Interviewer: What is the target?

Designer: FliS, a flagellar secretion chaperone from Paenibacillus.

Interviewer: And the site?

Designer: A mostly helical surface, with hydrophobic patches bordered by charged side chains. All structures and binding outcomes here come from computation, not measurement.

Interviewer: The target sequence is: MMNLNQNKYMENSIRTASPTQLLIMLCDGAIRFCKLGMEAIKKKDYIEAGTYIGKVQNIINELVLTLDLKAPVSEGLLKLYDYLLHRLIESNIKKDIAIVEEVTQFLVELKETWMSAALVIRQGNTPGVQHV

The starting binder, a 63-residue minibinder with three helices, is: MDEDERERVREVLREIQDYVKEAGLGPSDGSGSIAEKILRIVFPPSDDKDDKARELIRDIFLE

Folding the sequences together gives this model.
């Protein structure tokens, strides 16, 4: 069991996280599981690798389920998420670290893109400057 | 997976990145609103979906 004070801090962060913060935390978790999956493949622990790859797939499936499908940009995002899901399946069949690394890079770029959007909102919401 | 498909997906990612950057670079009165719309598309506010995401995040970080 982890330290109760650490769990209380993390639970409060999760409970109060905005939708944007939840999105970024999911991306971060997926990146962490990709790295753990790559390490498991290096160790030839293929059961552990499959577990971590499956955890990445669970997160991406949640991102797919959360999308607002009415928006045109969602078509592109669905293609990207679908590509990542298929590459993860392929990486697990082939035990190919390079495929997991590719998926990791896409997830890092997605996380950075959402962080950039969050920053734009903070800068655009300064008092008296809604027009800039 | 086909190299052409990988390149098409990279182009999708670049388009999304450029769209977010345009929201940050434009002095138009809609720049912060555009970024909000993107994030609401990607992860819309929803009590049900937020609760599901929180469950997943707990499993990631509180195991």
């Amino acid at each position: 069991m982890m330290n109760l004070n650490q769990n209380k801090y993390m639970e409060n962060s999760i409970r109060t996280a905005s939708p944007t913060q939840l999105l970024i935390m999911l991306c971060d978790g997926a990146i962490r599981f990709c790295k753990l999956g790559m390490e498991a493949i290096k160790k030839k622990d293929y059961i552990e690798a499959g577990t971590y790859i499956g955890k990445v797939q669970n997160i991406i499936n949640e991102l797919v389920l959360t999308l607002d499908l009415k928006a045109p940009v969602s078509e592109g995002l669905l293609k990207l998420y679908d590509y990542l899901l298929h590459r993860l399946i392929e990486s697990n069949i082939k035990k190919d670290i390079a495929i997991v690394e590719e998926v990791t890079q896409f997830l890092v770029e997605l996380k950075e893109t959402w962080m950039s959007a969050a920053l734009v909102i903070r800068q655009g919401n300064t008092p008296g400057v809604q027009h800039v | 997976m086909d190299e052409d498909e990988r390149e098409r997906v990279r182009e999708v990612l670049r388009e999304i990145q450029d769209y977010v950057k345009e929201a940050g670079l434009g002095p138009s009165d809609g720049s912060g609103s555009i970024a909000e719309k993107i994030l609401r598309i990607v992860f819309p506010p929803s009590d049900d979906k937020d609760d599901k995401a929180r469950e997943l995040i707990r499993d990631i970080f509180l195991e």

What does I57L do?

Designer: Predicted binding is essentially unchanged, so Ile57 stays. In this third-helix position, leucine meets the same target residues as isoleucine: Ile14, Leu22, Met25 and Leu26. That greasy patch seems to accept either shape.

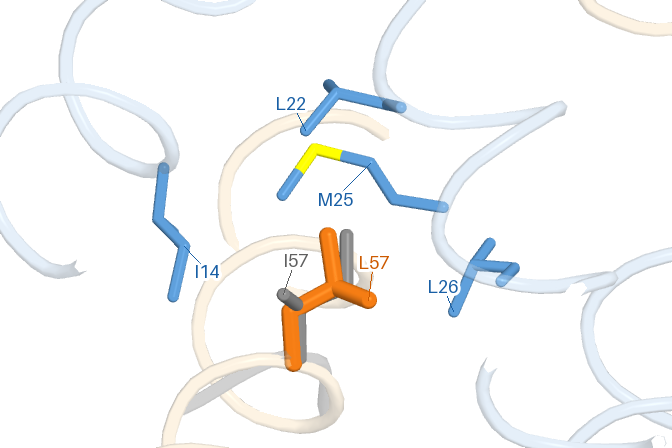
I57L beside target Ile14, Leu22, Met25 and Leu26, with the old side chain gray, the new one orange and target residues blue. These views use one predicted model apiece and draw its polar contacts as dashes; the discussion ignores those that don't recur across predictions.

Interviewer: And Q17K?

Designer: It scores level with the current lead and is dropped. On the first helix, glutamine's hydrogen bond to target Glu109 becomes a salt bridge, apparently an even trade.

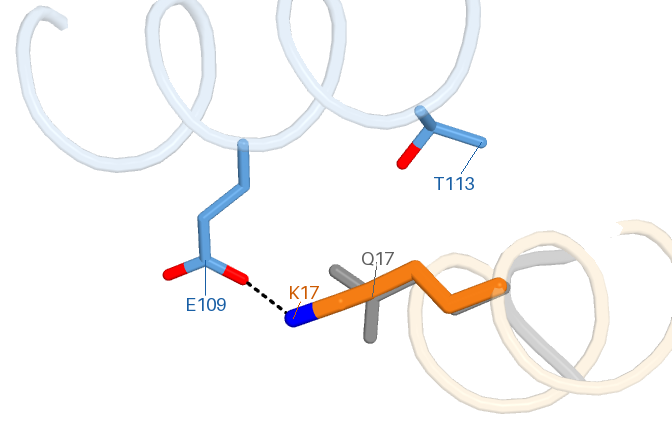
Q17K with target Glu109 and Thr113.

Interviewer: What about K52R?

Designer: It is predicted to strengthen binding and becomes the current lead. Lysine in the third helix only grazes target Glu62, whereas arginine lies against it and forms a salt bridge. Its longer reach and broad charged tip probably help.

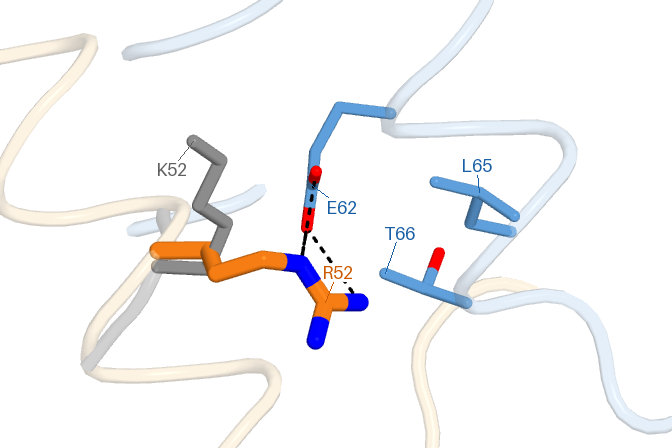
K52R with target Glu62, Leu65 and Thr66.

Interviewer: How do E5Y, P44R and R52N fare together?

Designer: They come out even, and none is kept. Tyr5 adds a hydrogen bond to target Asp82, and Arg44, in a loop, forms a salt bridge with target Asp68. Asn52 has a hydrogen bond to Glu62 in place of the salt bridge. Gains and losses may cancel.

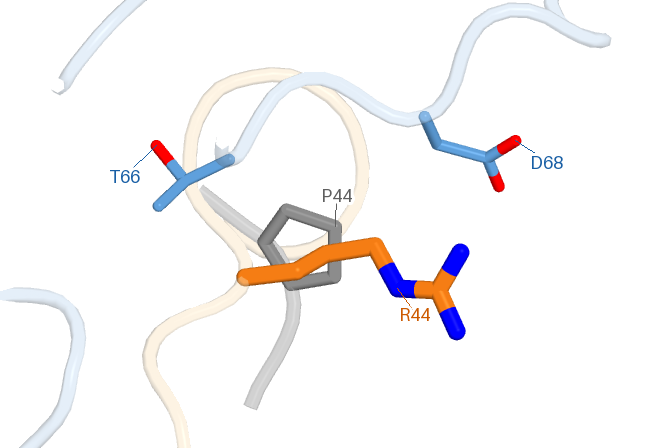
P44R with target Thr66 and Asp68.

Interviewer: What of I16H, I41R and I57S?

Designer: That variant is far less likely to bind, by the model, and is discarded. It has no reliable placement to inspect. Ile16 previously touched target Val73, Leu77 and Trp114, Ile41 touched Ala71 and Val73, and Ile57 covered its greasy patch. Polar replacements plausibly suit these surfaces poorly, though none can be singled out.

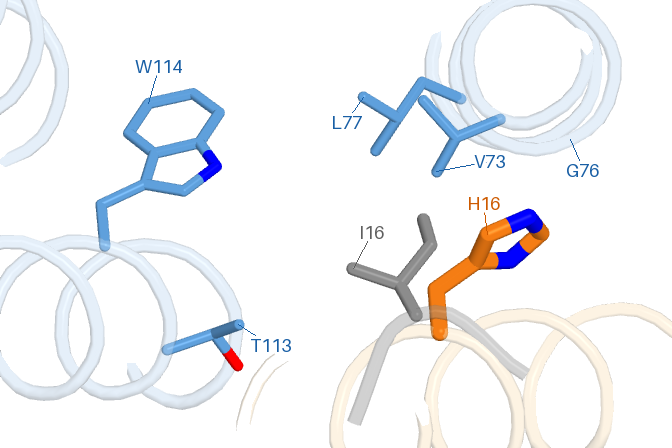
I16H with target Val73, Leu77 and Trp114.

Interviewer: And L13I, R54L and I57V?

Designer: Predicted binding is weaker, so the lead stands. Leucine cannot make Arg54's hydrogen bonds to the target backbone at Ile14, Arg15 and Ala17. Both Leu54 and the shorter Val57 lose target Leu22, while Ile13 exchanges target Leu110 for Leu80. Any of these could contribute.

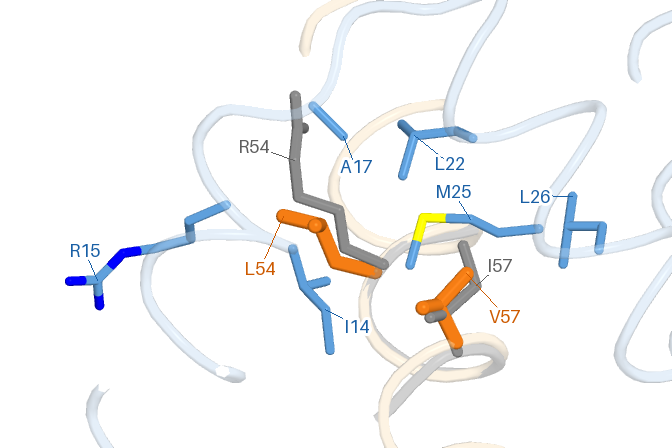
R54L and I57V with target Ile14, Arg15, Ala17 and Leu22.

Interviewer: How about R10V, V42Q and I60V?

Designer: They come out behind in the prediction and are dropped. The model cannot place this binder with certainty. In the lead, Arg10 touches target Phe106, Val42 touches Leu23 and Trp114, and Ile60 touches Gly29, Phe33 and Ile59. Shorter side chains, or a polar amide in a hydrophobic spot, might cost packing.

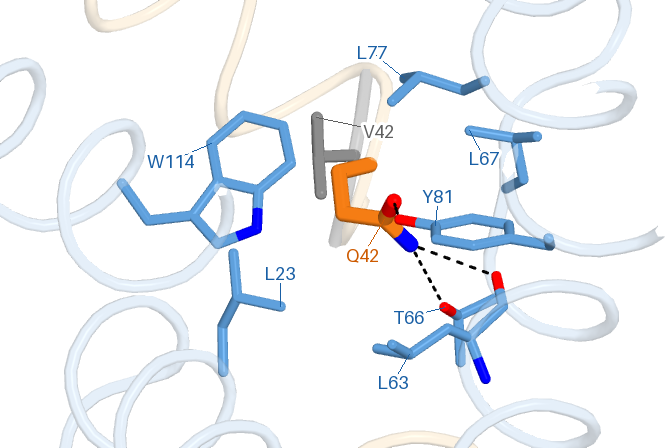
V42Q with target Leu23, Leu77 and Trp114.

Interviewer: What happens with V9P, E22I and I41T?

Designer: This variant scores above the current lead and replaces it. Pro9 keeps target Tyr83 and Phe106 but loses Leu80, while binder Met1 now reaches Tyr83 and Arg87. Thr41, on the second helix, retains the backbone hydrogen bond to target Asp68 and adds contact with Ser74. Position 22 makes no lasting contact either way. The credit cannot be divided.

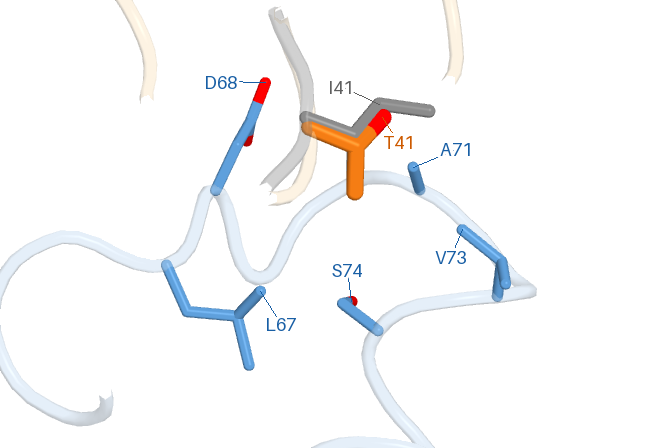
I41T with target Asp68, Ala71, Val73 and Ser74.

Interviewer: And R10W?

Designer: The prediction hardly moves, so Arg10 remains. Tryptophan keeps target Phe106 and adds Gln105 but gives up a salt bridge with Glu109, perhaps exchanging charge pairing for packing.

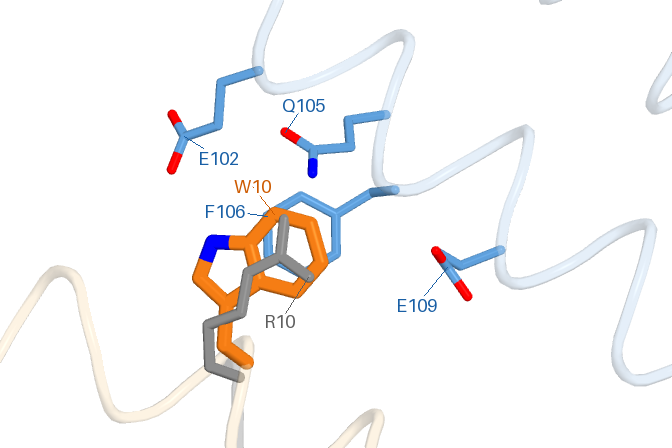
R10W with target Gln105, Phe106 and Glu109.

Interviewer: What does P9F do?

Designer: It is predicted to weaken binding sharply and is rejected. Phenylalanine adds target Lys79 and Leu80, but binder Met1 loses Tyr83 and Arg87, and Ile16 loses Leu77. The bulky ring may shift how the first helix sits. Touching more of the target does not guarantee a better fit.

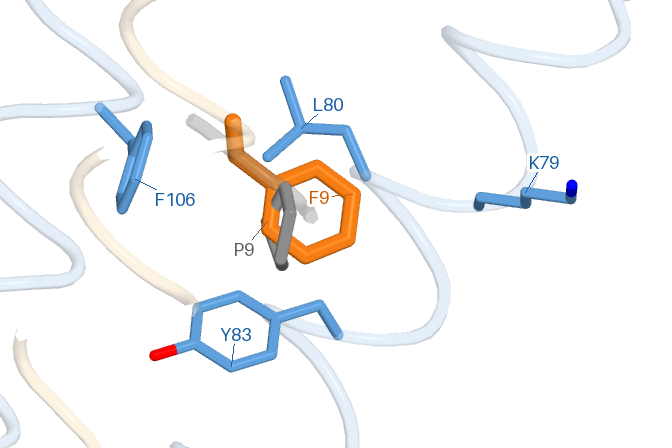
P9F with target Lys79, Leu80, Tyr83 and Phe106.

Interviewer: What about A23L, V42A and I57L?

Designer: They score far below the lead and are discarded, with no trustworthy arrangement predicted. I57L was neutral earlier, so suspicion falls on the others. Alanine may underfill Val42's place against target Leu23, Leu77 and Trp114, or leucine may crowd the spot where Ala23 just brushed target Val120.

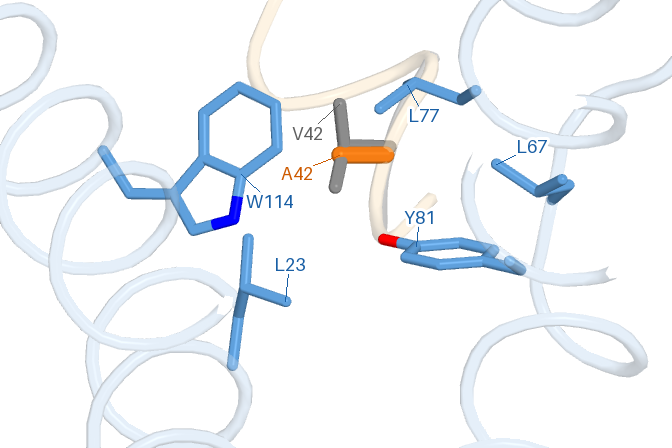
V42A with target Leu23, Leu77 and Trp114.

Interviewer: And V12T, L56M and F61M?

Designer: These come out ahead in the prediction and are carried forward. Thr12 still meets target Gly76, and Met56 keeps target Leu26, Ile59 and Glu62. Position 61 moves from target Asp28 and Gly29 to Met10. Flexible methionines may settle more comfortably, but the contacts do not clearly explain the gain.

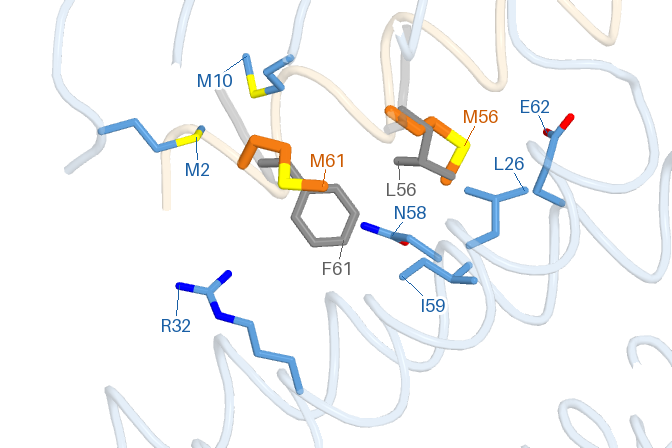
L56M and F61M with target Met10, Leu26, Ile59 and Glu62.

Interviewer: How do G24L, E36R and K49A turn out?

Designer: Predicted binding is stronger, making this the current lead. Gly24, at the far end of the first helix, scarcely reached target Val120; leucine rests on both Ala117 and Val120. Arg36 keeps target Ile121 and adds a hydrogen bond to Asn125, while Ala49 still touches Thr66. The added packing and hydrogen bond could both help, though neither is isolated.

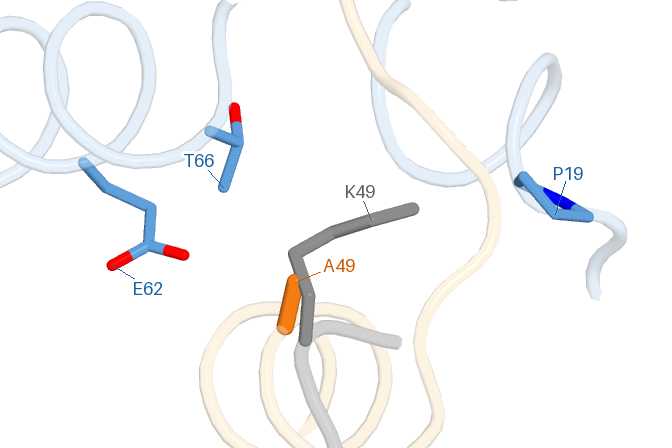
K49A with target Pro19, Glu62 and Thr66.

Interviewer: What of E15A, V42A and L62V?

Designer: The variant is less likely to bind, by the model, and is set aside. Binder positions 15 and 62 have no persistent target contact before or after. Ala42 keeps target Trp114 but loses Leu23 and Leu77, making lost hydrophobic packing the likeliest cause.

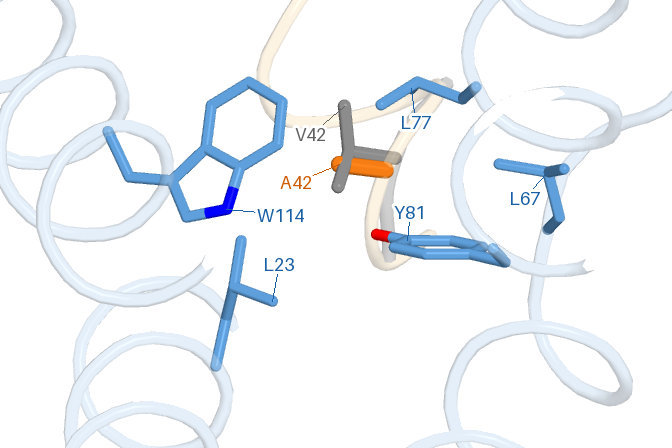
V42A with target Leu23, Leu77 and Trp114.

Interviewer: And I38L?

Designer: It scores below the lead, so Ile38 stays. Isoleucine on the second helix only skims target Trp114, while leucine presses against Trp114 and Val73. However, binder Ile16 loses Val73 and Leu24 loses Ala117, suggesting that leucine disturbs its neighbors' fit.

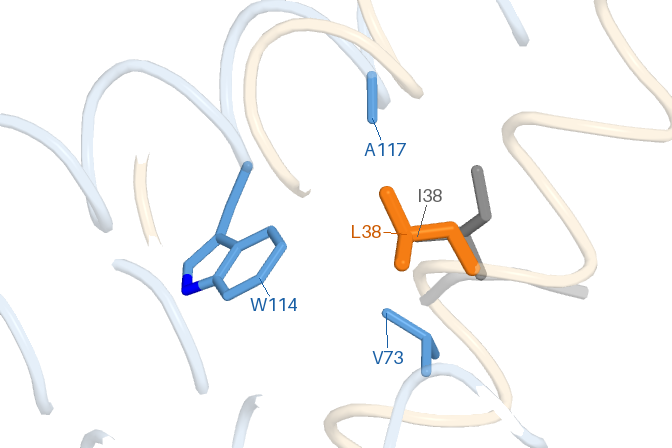
I38L with target Val73, Trp114 and Ala117.

Interviewer: What does Q17K do on this lead?

Designer: Again predicted binding is about the same, and Gln17 is retained. A salt bridge to target Glu109 appears worth no more than the hydrogen bond it replaces.

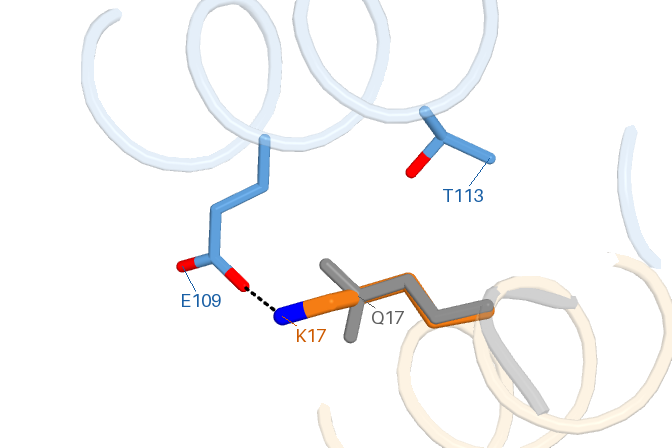
Q17K with target Glu109 and Thr113.

Interviewer: And L62V by itself?

Designer: It ties with the lead in the prediction and is not adopted. Neither side chain holds a contact with the target. This supports the inference that V42A caused the drop when they were combined, although E15A is never tested alone.

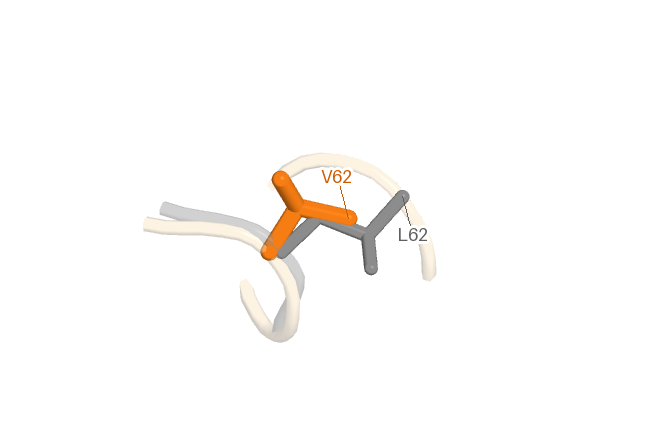
L62V, with no target residue near enough to draw.

Interviewer: Which design is best overall?

Designer: The one carrying V9P, V12T, E22I, G24L, E36R, I41T, K49A, K52R, L56M and F61M. Its predicted binding is far stronger than the starting binder's, and its interface is modelled with confidence.

Its sequence is: MDEDERERPRETLREIQDYVKIALLGPSDGSGSIARKILRTVFPPSDDADDRAREMIRDIMLE

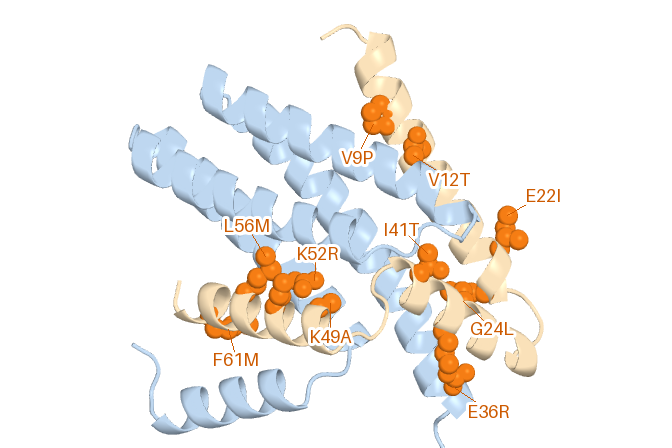
The final complex, with the target pale blue, the binder pale orange and side chains that differ from the start as orange spheres.

Interviewer: What does this target want from a binder?

Designer: The predictions favor well-fitted hydrophobic side chains across the site. Binder Leu13 and Ile16 cover target Phe106, Leu110 and Leu77, while Leu39 and Val42 lie against Trp114. Phe43 and either isoleucine or leucine at 57 cover target Leu22 and Leu26, and Ile60 meets Phe33. Leu24 and the methionines at 56 and 61 extend this surface, though each arrived with other replacements.

Among polar contacts, the predictions favor arginine over lysine at binder position 52, facing Glu62. They also support keeping Arg54 for its hydrogen bonds to the target backbone, and accept glutamine or lysine at 17.

They argue against a bulky ring at 9 and leucine at 38. Less directly, they discourage shrinking Val42 or Ile57, or making positions 16, 42 and 57 polar. Extra contacts seem to help only when the neighboring residues keep their fit.